# A nanobody against a nuclear transport factor 2 family protein

The starting design is a 120-residue nanobody, modelled against a nuclear transport factor 2 family protein from Erythrobacteraceae. Nothing here is measured: the structures and the effects on binding are all computational predictions.

Target sequence: MTDSGAQRDTLSLLHAVIGGKEPPGALAERIADDAVFHSPVMHTPQEGRDLVMQYLGAALQLFSAYDFCYVREIVDGREAMLEFTLTIEGTFVNGIDVISFDEAGNINDFKVFLRPLQGMQKVREKMMAQMARG

Starting nanobody: QVQLVETGGGLVQAGGSLRLSCAASGNISSVFAFGWFRQAPGKQRELVAAIFPGGDTYYADSVKGRFTISRDNTKGSVYLQMNSLKPEDTAVYYCAAILISPEYSFYTYWGRGTQVTVSS

Numbering runs sequentially along each chain, without an antibody scheme. The nanobody lays Phe32 of CDR1 against the target's helical Gln54 and Tyr55. In CDR2, Phe52 meets the target's Met42, Met128 and Met131, while Asp56 hydrogen-bonds to the target loop at His43 and Thr44. CDR3 stretches from the target's Pro24, under Tyr104, to the helix carrying Met127 and Met131, under Phe106. Each trial modifies the best design so far, which we call the parent.

## The loops facing Thr44 and Gln54

Trial 1 changes glycine 54 to histidine in CDR2 and isoleucine 100 to serine in CDR3. The glycine grazes the target's Thr44, and the isoleucine rests against its Gln54. Predicted affinity falls sharply, and the parent stays. The variant has no reliable placement, so we cannot read new contacts. Crowding by the histidine or loss of the isoleucine's nonpolar surface could be responsible.

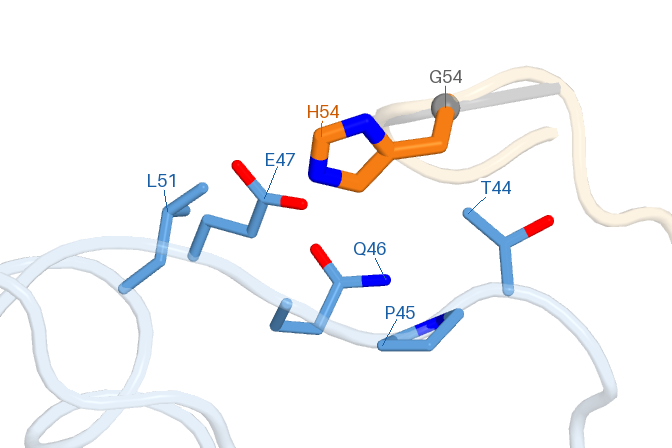
Glycine 54 to histidine, laid onto the parent's pose, with the old residue gray, the new one orange and the target's Thr44, Pro45, Gln46, Glu47 and Leu51 blue. Each close-up shows one of several predicted models, with close polar atoms joined by dashes; some don't hold up in repeat predictions, and the text doesn't count them.

Trial 2 combines alanine 33 to proline in CDR1 with isoleucine 100 to tyrosine. The alanine just reaches the target's Met131, and the isoleucine lies on its Gln54. The pair badly impairs modelled binding and is dropped. Again no convincing complex emerges. Proline restricts the backbone and tyrosine needs more room, and either might upset the fit.

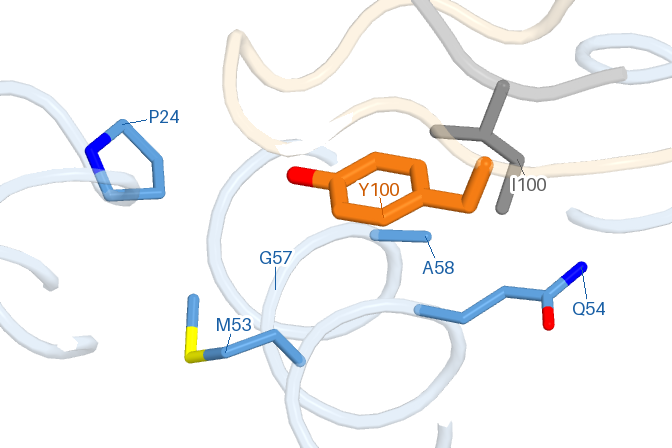
Isoleucine 100 to tyrosine, with the target's Pro24, Met53, Gln54, Gly57 and Ala58.

## CDR3 and the neighbouring loops

Trial 3 changes tyrosine 104 to tryptophan in CDR3, where the tyrosine covers the target's Pro24, Gly25, Met53, Gln54 and Gly57. This variant is predicted to bind better and becomes the parent. The indole keeps the target's Pro24 and Gly57 and reaches Val17, Leu27, Leu60 and Gln61. The backbones of the binder's Ser30 and Phe32 gain hydrogen bonds to the target's Gln54 and Tyr55, respectively, and Phe32 meets its Ala58. The binder's Leu47 leaves the target's Met128, and Lys64 moves away from the target's like-charged Arg124. The gain may therefore reflect a reseating of the nanobody as much as the ring itself.

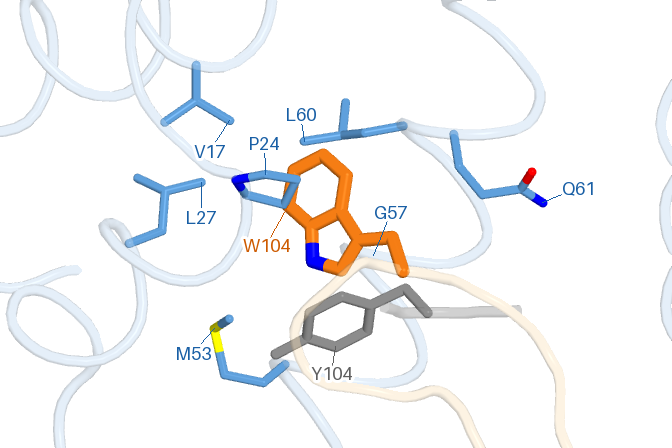
Tyrosine 104 to tryptophan, among the target's Val17, Pro24, Leu27, Gly57, Leu60 and Gln61.

Trial 4 changes phenylalanine 32 to isoleucine and aspartate 56 to tryptophan. The phenylalanine contacts the target's Gln54, Tyr55, Ala58 and Met131. The aspartate lies on the target's Met42 and hydrogen-bonds to the backbone of His43 and Thr44. Computed affinity drops steeply, so neither substitution is kept. The model cannot place this variant with confidence. Losing a flat ring in CDR1 and forcing a bulky one against the target loop are both plausible causes.

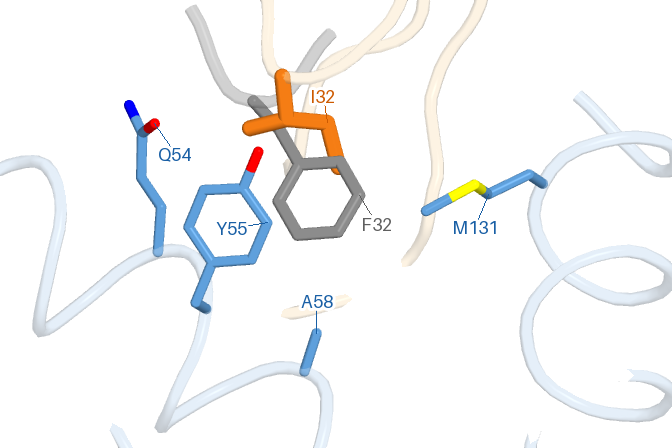
Phenylalanine 32 to isoleucine, with the target's Gln54, Tyr55, Ala58 and Met131.

Trial 5 takes tryptophan 104, spread across the target patch from Val17 and Pro24 to Leu60 and Gln61, to phenylalanine. Predicted binding hardly moves, and the tryptophan stays. The smaller ring sits much as tyrosine did, on the target's Pro24, Gly25, Met53 and Gly57. The binder's Ser30 loses its hydrogen bond, and Phe32 leaves the target's Ala58. The indole's extra reach thus seems dispensable; perhaps tyrosine's hydroxyl is what fits poorly on this largely nonpolar surface.

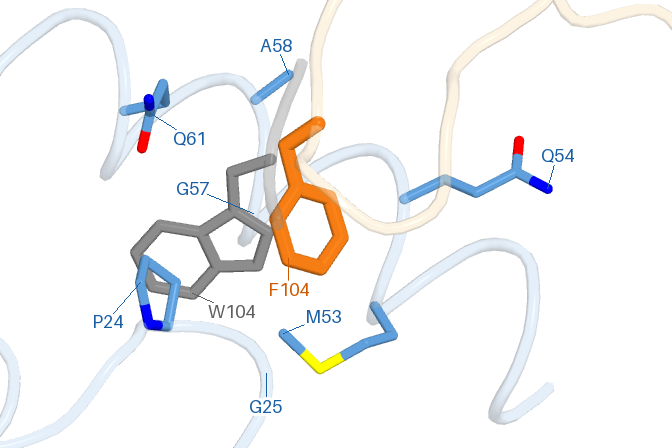
Tryptophan 104 to phenylalanine, near the target's Pro24, Gly25, Met53, Gly57 and Gln61.

Trial 6 pairs proline 53 to arginine in CDR2 with isoleucine 100 to tyrosine. The proline touches the target's Leu51 and makes a backbone hydrogen bond to Gln46. The isoleucine contacts the target's Gln54 and Ala58, its backbone bonded to Gln54. Relative to the parent, the variant is expected to bind far worse, and it is discarded. Arginine only brushes the target's Leu51 and Gln54, and tyrosine keeps just the packing against Gln54. Both positions lose their backbone hydrogen bonds, as does the binder's Ser30, and Phe32 loses its bond to the target's Tyr55. Either large side chain could be levering the loops away.

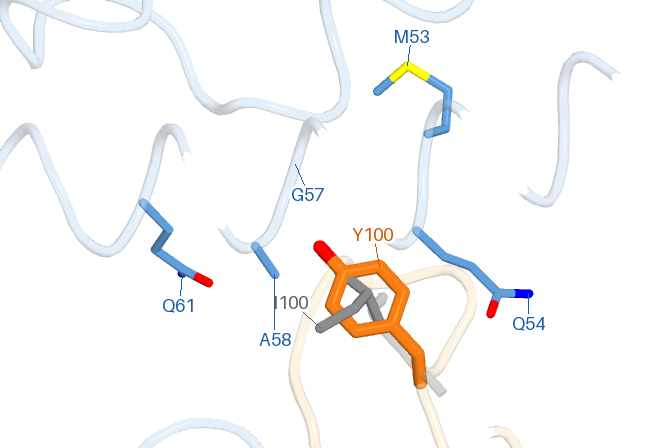
Isoleucine 100 to tyrosine, beside the target's Met53, Gln54, Gly57, Ala58 and Gln61.

Trial 7 changes glutamate 103 to asparagine in CDR3, where the glutamate skims the target's Pro24. Predicted affinity is maintained, and the parent is unchanged. Asparagine is just as peripheral, which suggests that the charge here matters little.

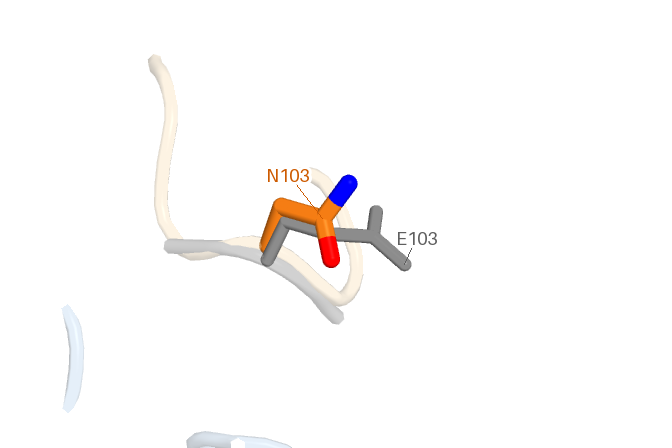
Glutamate 103 to asparagine, with no target residue near enough to be drawn.

Trial 8 changes isoleucine 100, still against the target's Gln54 and Ala58, to valine. This improves modelled binding and is carried forward. Valine keeps both the packing and the backbone hydrogen bond with the target's Gln54, while the target's Ala58 now meets the binder's Phe106 instead. One carbon shorter but still branched and nonpolar, valine probably fits more easily against the helix.

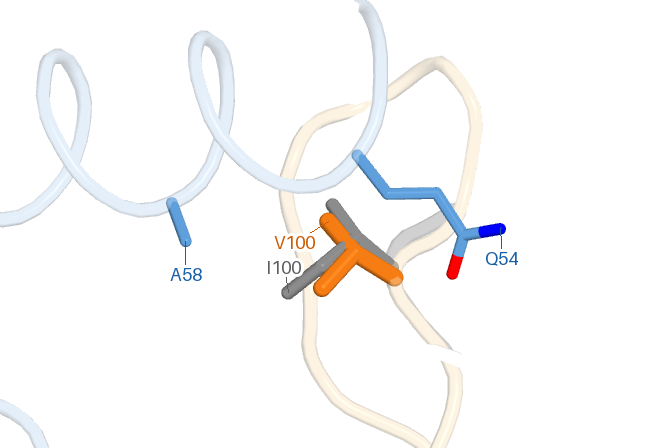
Isoleucine 100 to valine, against the target's Gln54 and Ala58.

Trial 9 makes two CDR3 substitutions, tryptophan 104 to glycine and threonine 108 to serine. The tryptophan contacts the target's Val17, Pro24, Gly57, Leu60 and Gln61, and the threonine grazes its Gly134. The variant is predicted to bind more tightly and becomes the parent. Glycine barely reaches the patch, and serine remains marginal. However, the binder's Pro102 gains a main-chain hydrogen bond with the backbone of the target's Gly25, and Val100 replaces Phe32 against the target's Ala58. A less bulky, more flexible loop may settle closer, although neither substitution can be credited alone.

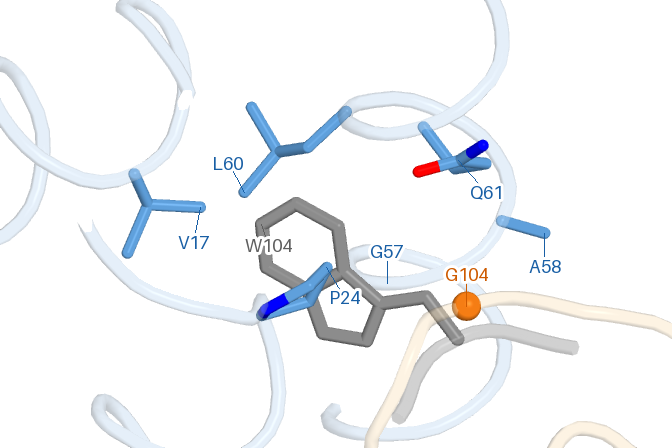
Tryptophan 104 to glycine, with the target's Val17, Pro24, Gly57, Ala58, Leu60 and Gln61.

## The methionine patch and the surrounding rim

Trial 10 changes phenylalanine 52, which lies among the target's Met42, Met128 and Met131, to histidine. Predicted affinity decreases, and phenylalanine stays. Histidine keeps the target's Met42 and hydrogen-bonds to its Tyr55, but loses Met128 and Met131. The binder's Ser30 also loses its hydrogen bond. Methionines pack well around a nonpolar aromatic ring, and the new polar contact apparently cannot make up for that lost packing.

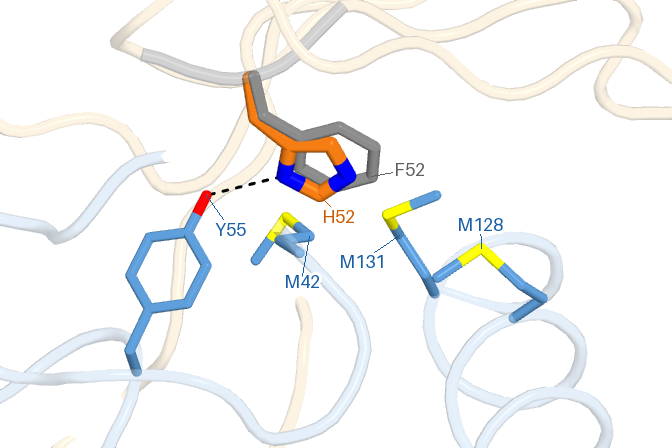
Phenylalanine 52 to histidine, among the target's Met42, Tyr55, Met128 and Met131.

Trial 11 changes serine 30 to glutamine in CDR1, where the serine's backbone bonds to the target's Gln54. Modelled binding is about the same, so serine is retained. Glutamine preserves the bond and adds contact with the target's Leu51. An interaction made through the main chain can presumably accommodate either side chain.

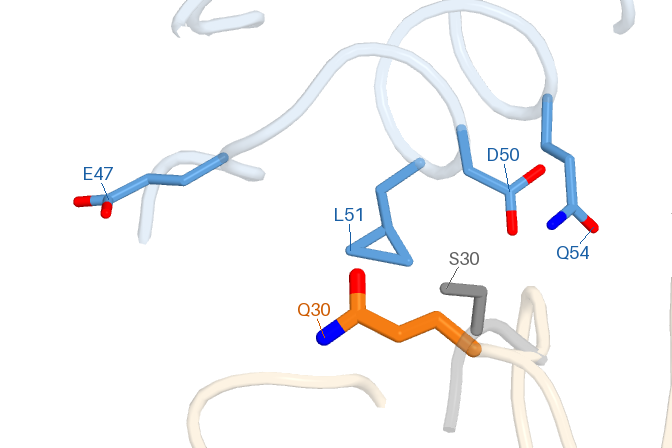
Serine 30 to glutamine, near the target's Glu47, Asp50, Leu51 and Gln54.

Trial 12 changes proline 102, whose backbone pairs with that of the target's Gly25, to leucine. The variant is expected to bind about as well as the parent and is not adopted. Leucine keeps the hydrogen bond and also leans on that glycine, but the added contact seems too small to matter.

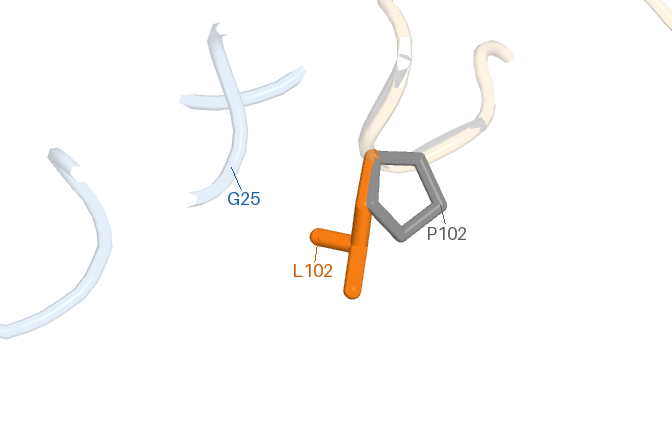
Proline 102 to leucine, beside the target's Gly25.

Trial 13 changes phenylalanine 32 to leucine and phenylalanine 52 to glycine. The first ring contacts the target's Gln54, Tyr55 and Met131, and the second its Met42, Met128 and Met131. Computed affinity falls heavily, and the parent stands. No dependable binding geometry is found. Removing both rings probably hollows out the nonpolar core around the target's Met131, though we cannot apportion the loss.

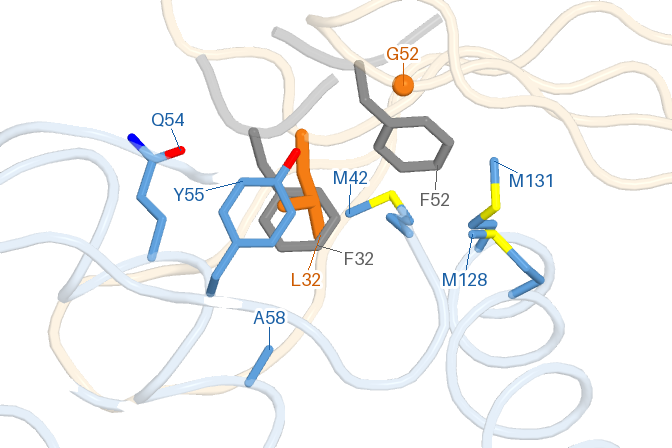
Phenylalanine 32 to leucine and phenylalanine 52 to glycine, with the target's Met42, Gln54, Tyr55, Met128 and Met131.

## The loop edges

Trial 14 changes glycine 54 to alanine and returns serine 108 to threonine. They lightly touch the target's Thr44 and Gly134, respectively. The pair impairs predicted binding and is set aside. Alanine presses on the target's Thr44, while position 108 remains peripheral. The binder's Pro53 gains contact with the target's Tyr55 but loses its hydrogen bond to Gln46, and the bond from the binder's Ser30 goes too. The added methyl may displace CDR2, although a cost from threonine cannot be excluded.

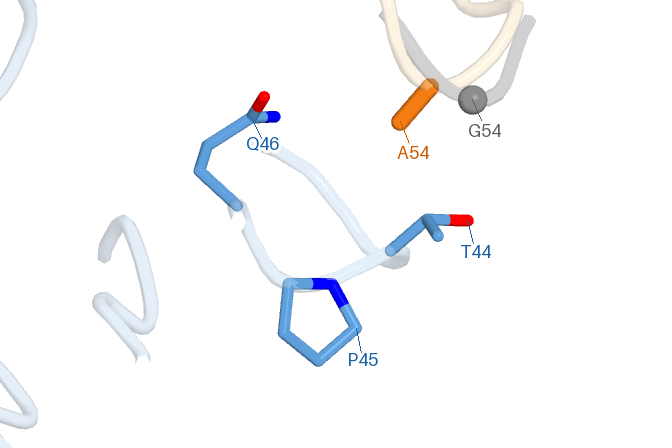
Glycine 54 to alanine, next to the target's Thr44, Pro45 and Gln46.

Trial 15 changes aspartate 56, hydrogen-bonded to the backbone of the target's His43 and Thr44, to asparagine. Computed binding is essentially unchanged, and aspartate stays. Asparagine still lies on the target's Met42 but makes neither bond. Those bonds may do little more than repay the cost of stripping water from a carboxylate.

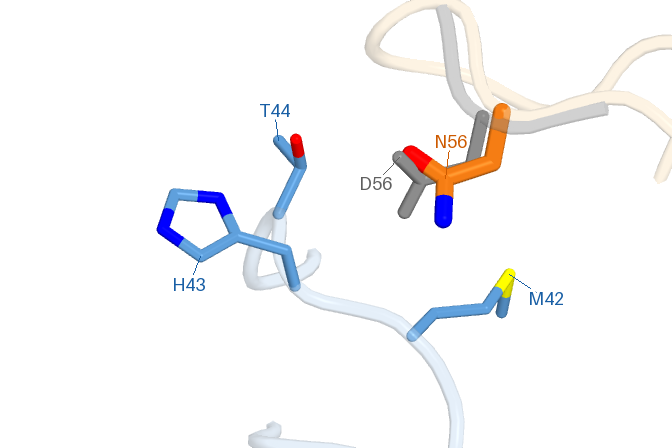
Aspartate 56 to asparagine, with the target's Met42, His43 and Thr44.

Trial 16 changes proline 102, backbone-bonded to the target's Gly25, to valine. Predicted affinity holds steady, and the parent is kept. The hydrogen bond survives, as it does with leucine, so proline's rigidity appears unnecessary here.

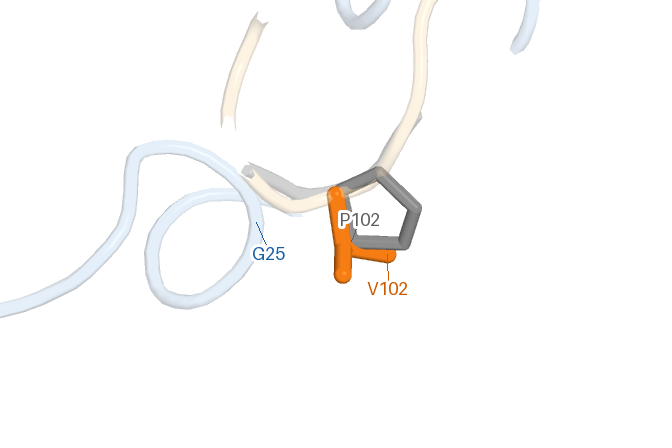
Proline 102 to valine, beside the target's Gly25.

Trial 17 changes proline 53 to glutamate and serine 108 to glutamate. The proline sits against the target's Gln46 and Leu51, its backbone bonded to Gln46, and the serine skims the target's Gly134. Modelled binding is much weaker, and both substitutions are dropped. The variant cannot be positioned reliably. Glutamate 53 would loosen the loop and bring an acid near the target's Glu47, but glutamate 108 may also contribute.

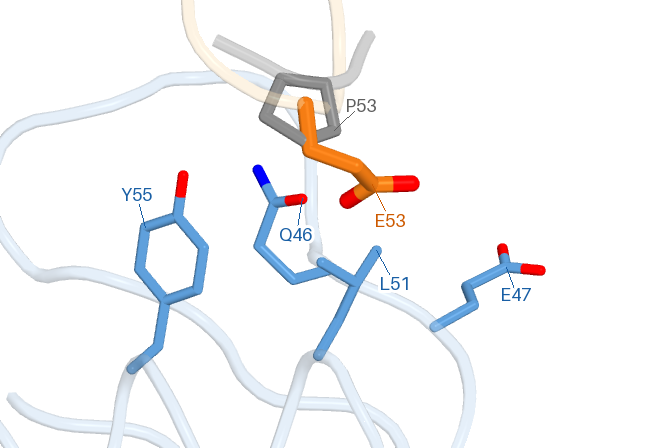
Proline 53 to glutamate, laid onto the parent's pose near the target's Gln46, Glu47, Leu51 and Tyr55.

## The resulting interface

The best design overall comes from trial 9. It differs from the start by isoleucine 100 to valine, tyrosine 104 to glycine and threonine 108 to serine. It is predicted to bind far better, with a confidently modelled interface.

Final nanobody: QVQLVETGGGLVQAGGSLRLSCAASGNISSVFAFGWFRQAPGKQRELVAAIFPGGDTYYADSVKGRFTISRDNTKGSVYLQMNSLKPEDTAVYYCAAILVSPEGSFYSYWGRGTQVTVSS

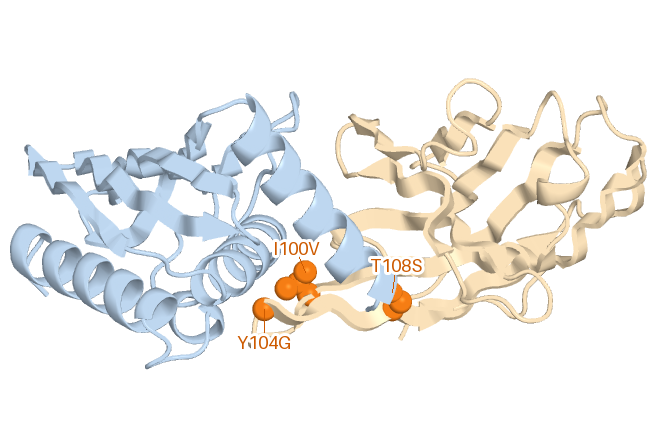
The whole final complex, with the target pale blue, the binder pale orange and the side chains that differ from the start as orange spheres.

The predictions favor a nonpolar, aromatic core over the target's methionines. The clearest case is the binder's Phe52, where even histidine is predicted to weaken binding. Phe32 bridges the target's Tyr55 and Met131, and both variants replacing it fare badly, though each carries another substitution. The binder's Ile98 and Phe106 also cover the target's Met131, with Tyr58 on Met128 and the framework's Phe37 and Leu47 on Ala132, but none of these is varied.

Around that core, the models favor compact residues that let the binder's backbone approach the target. Valine is preferred at position 100 against the target's Gln54, as is the combination of Gly104 and Ser108. In CDR2, Pro53 and Gly54 are best left beside the target loop at Thr44 and Gln46. The binder's positions 30 and 102 bond through their backbones and tolerate the side chains tried, while 56 and 103 accept asparagine.

The changes to avoid, on these predictions, are a smaller or more polar residue at 52 and, less certainly because they appear only in pairs, loss of the ring at 32, long charged residues at 53, a side chain at 54, tryptophan at 56, and tyrosine or serine at 100.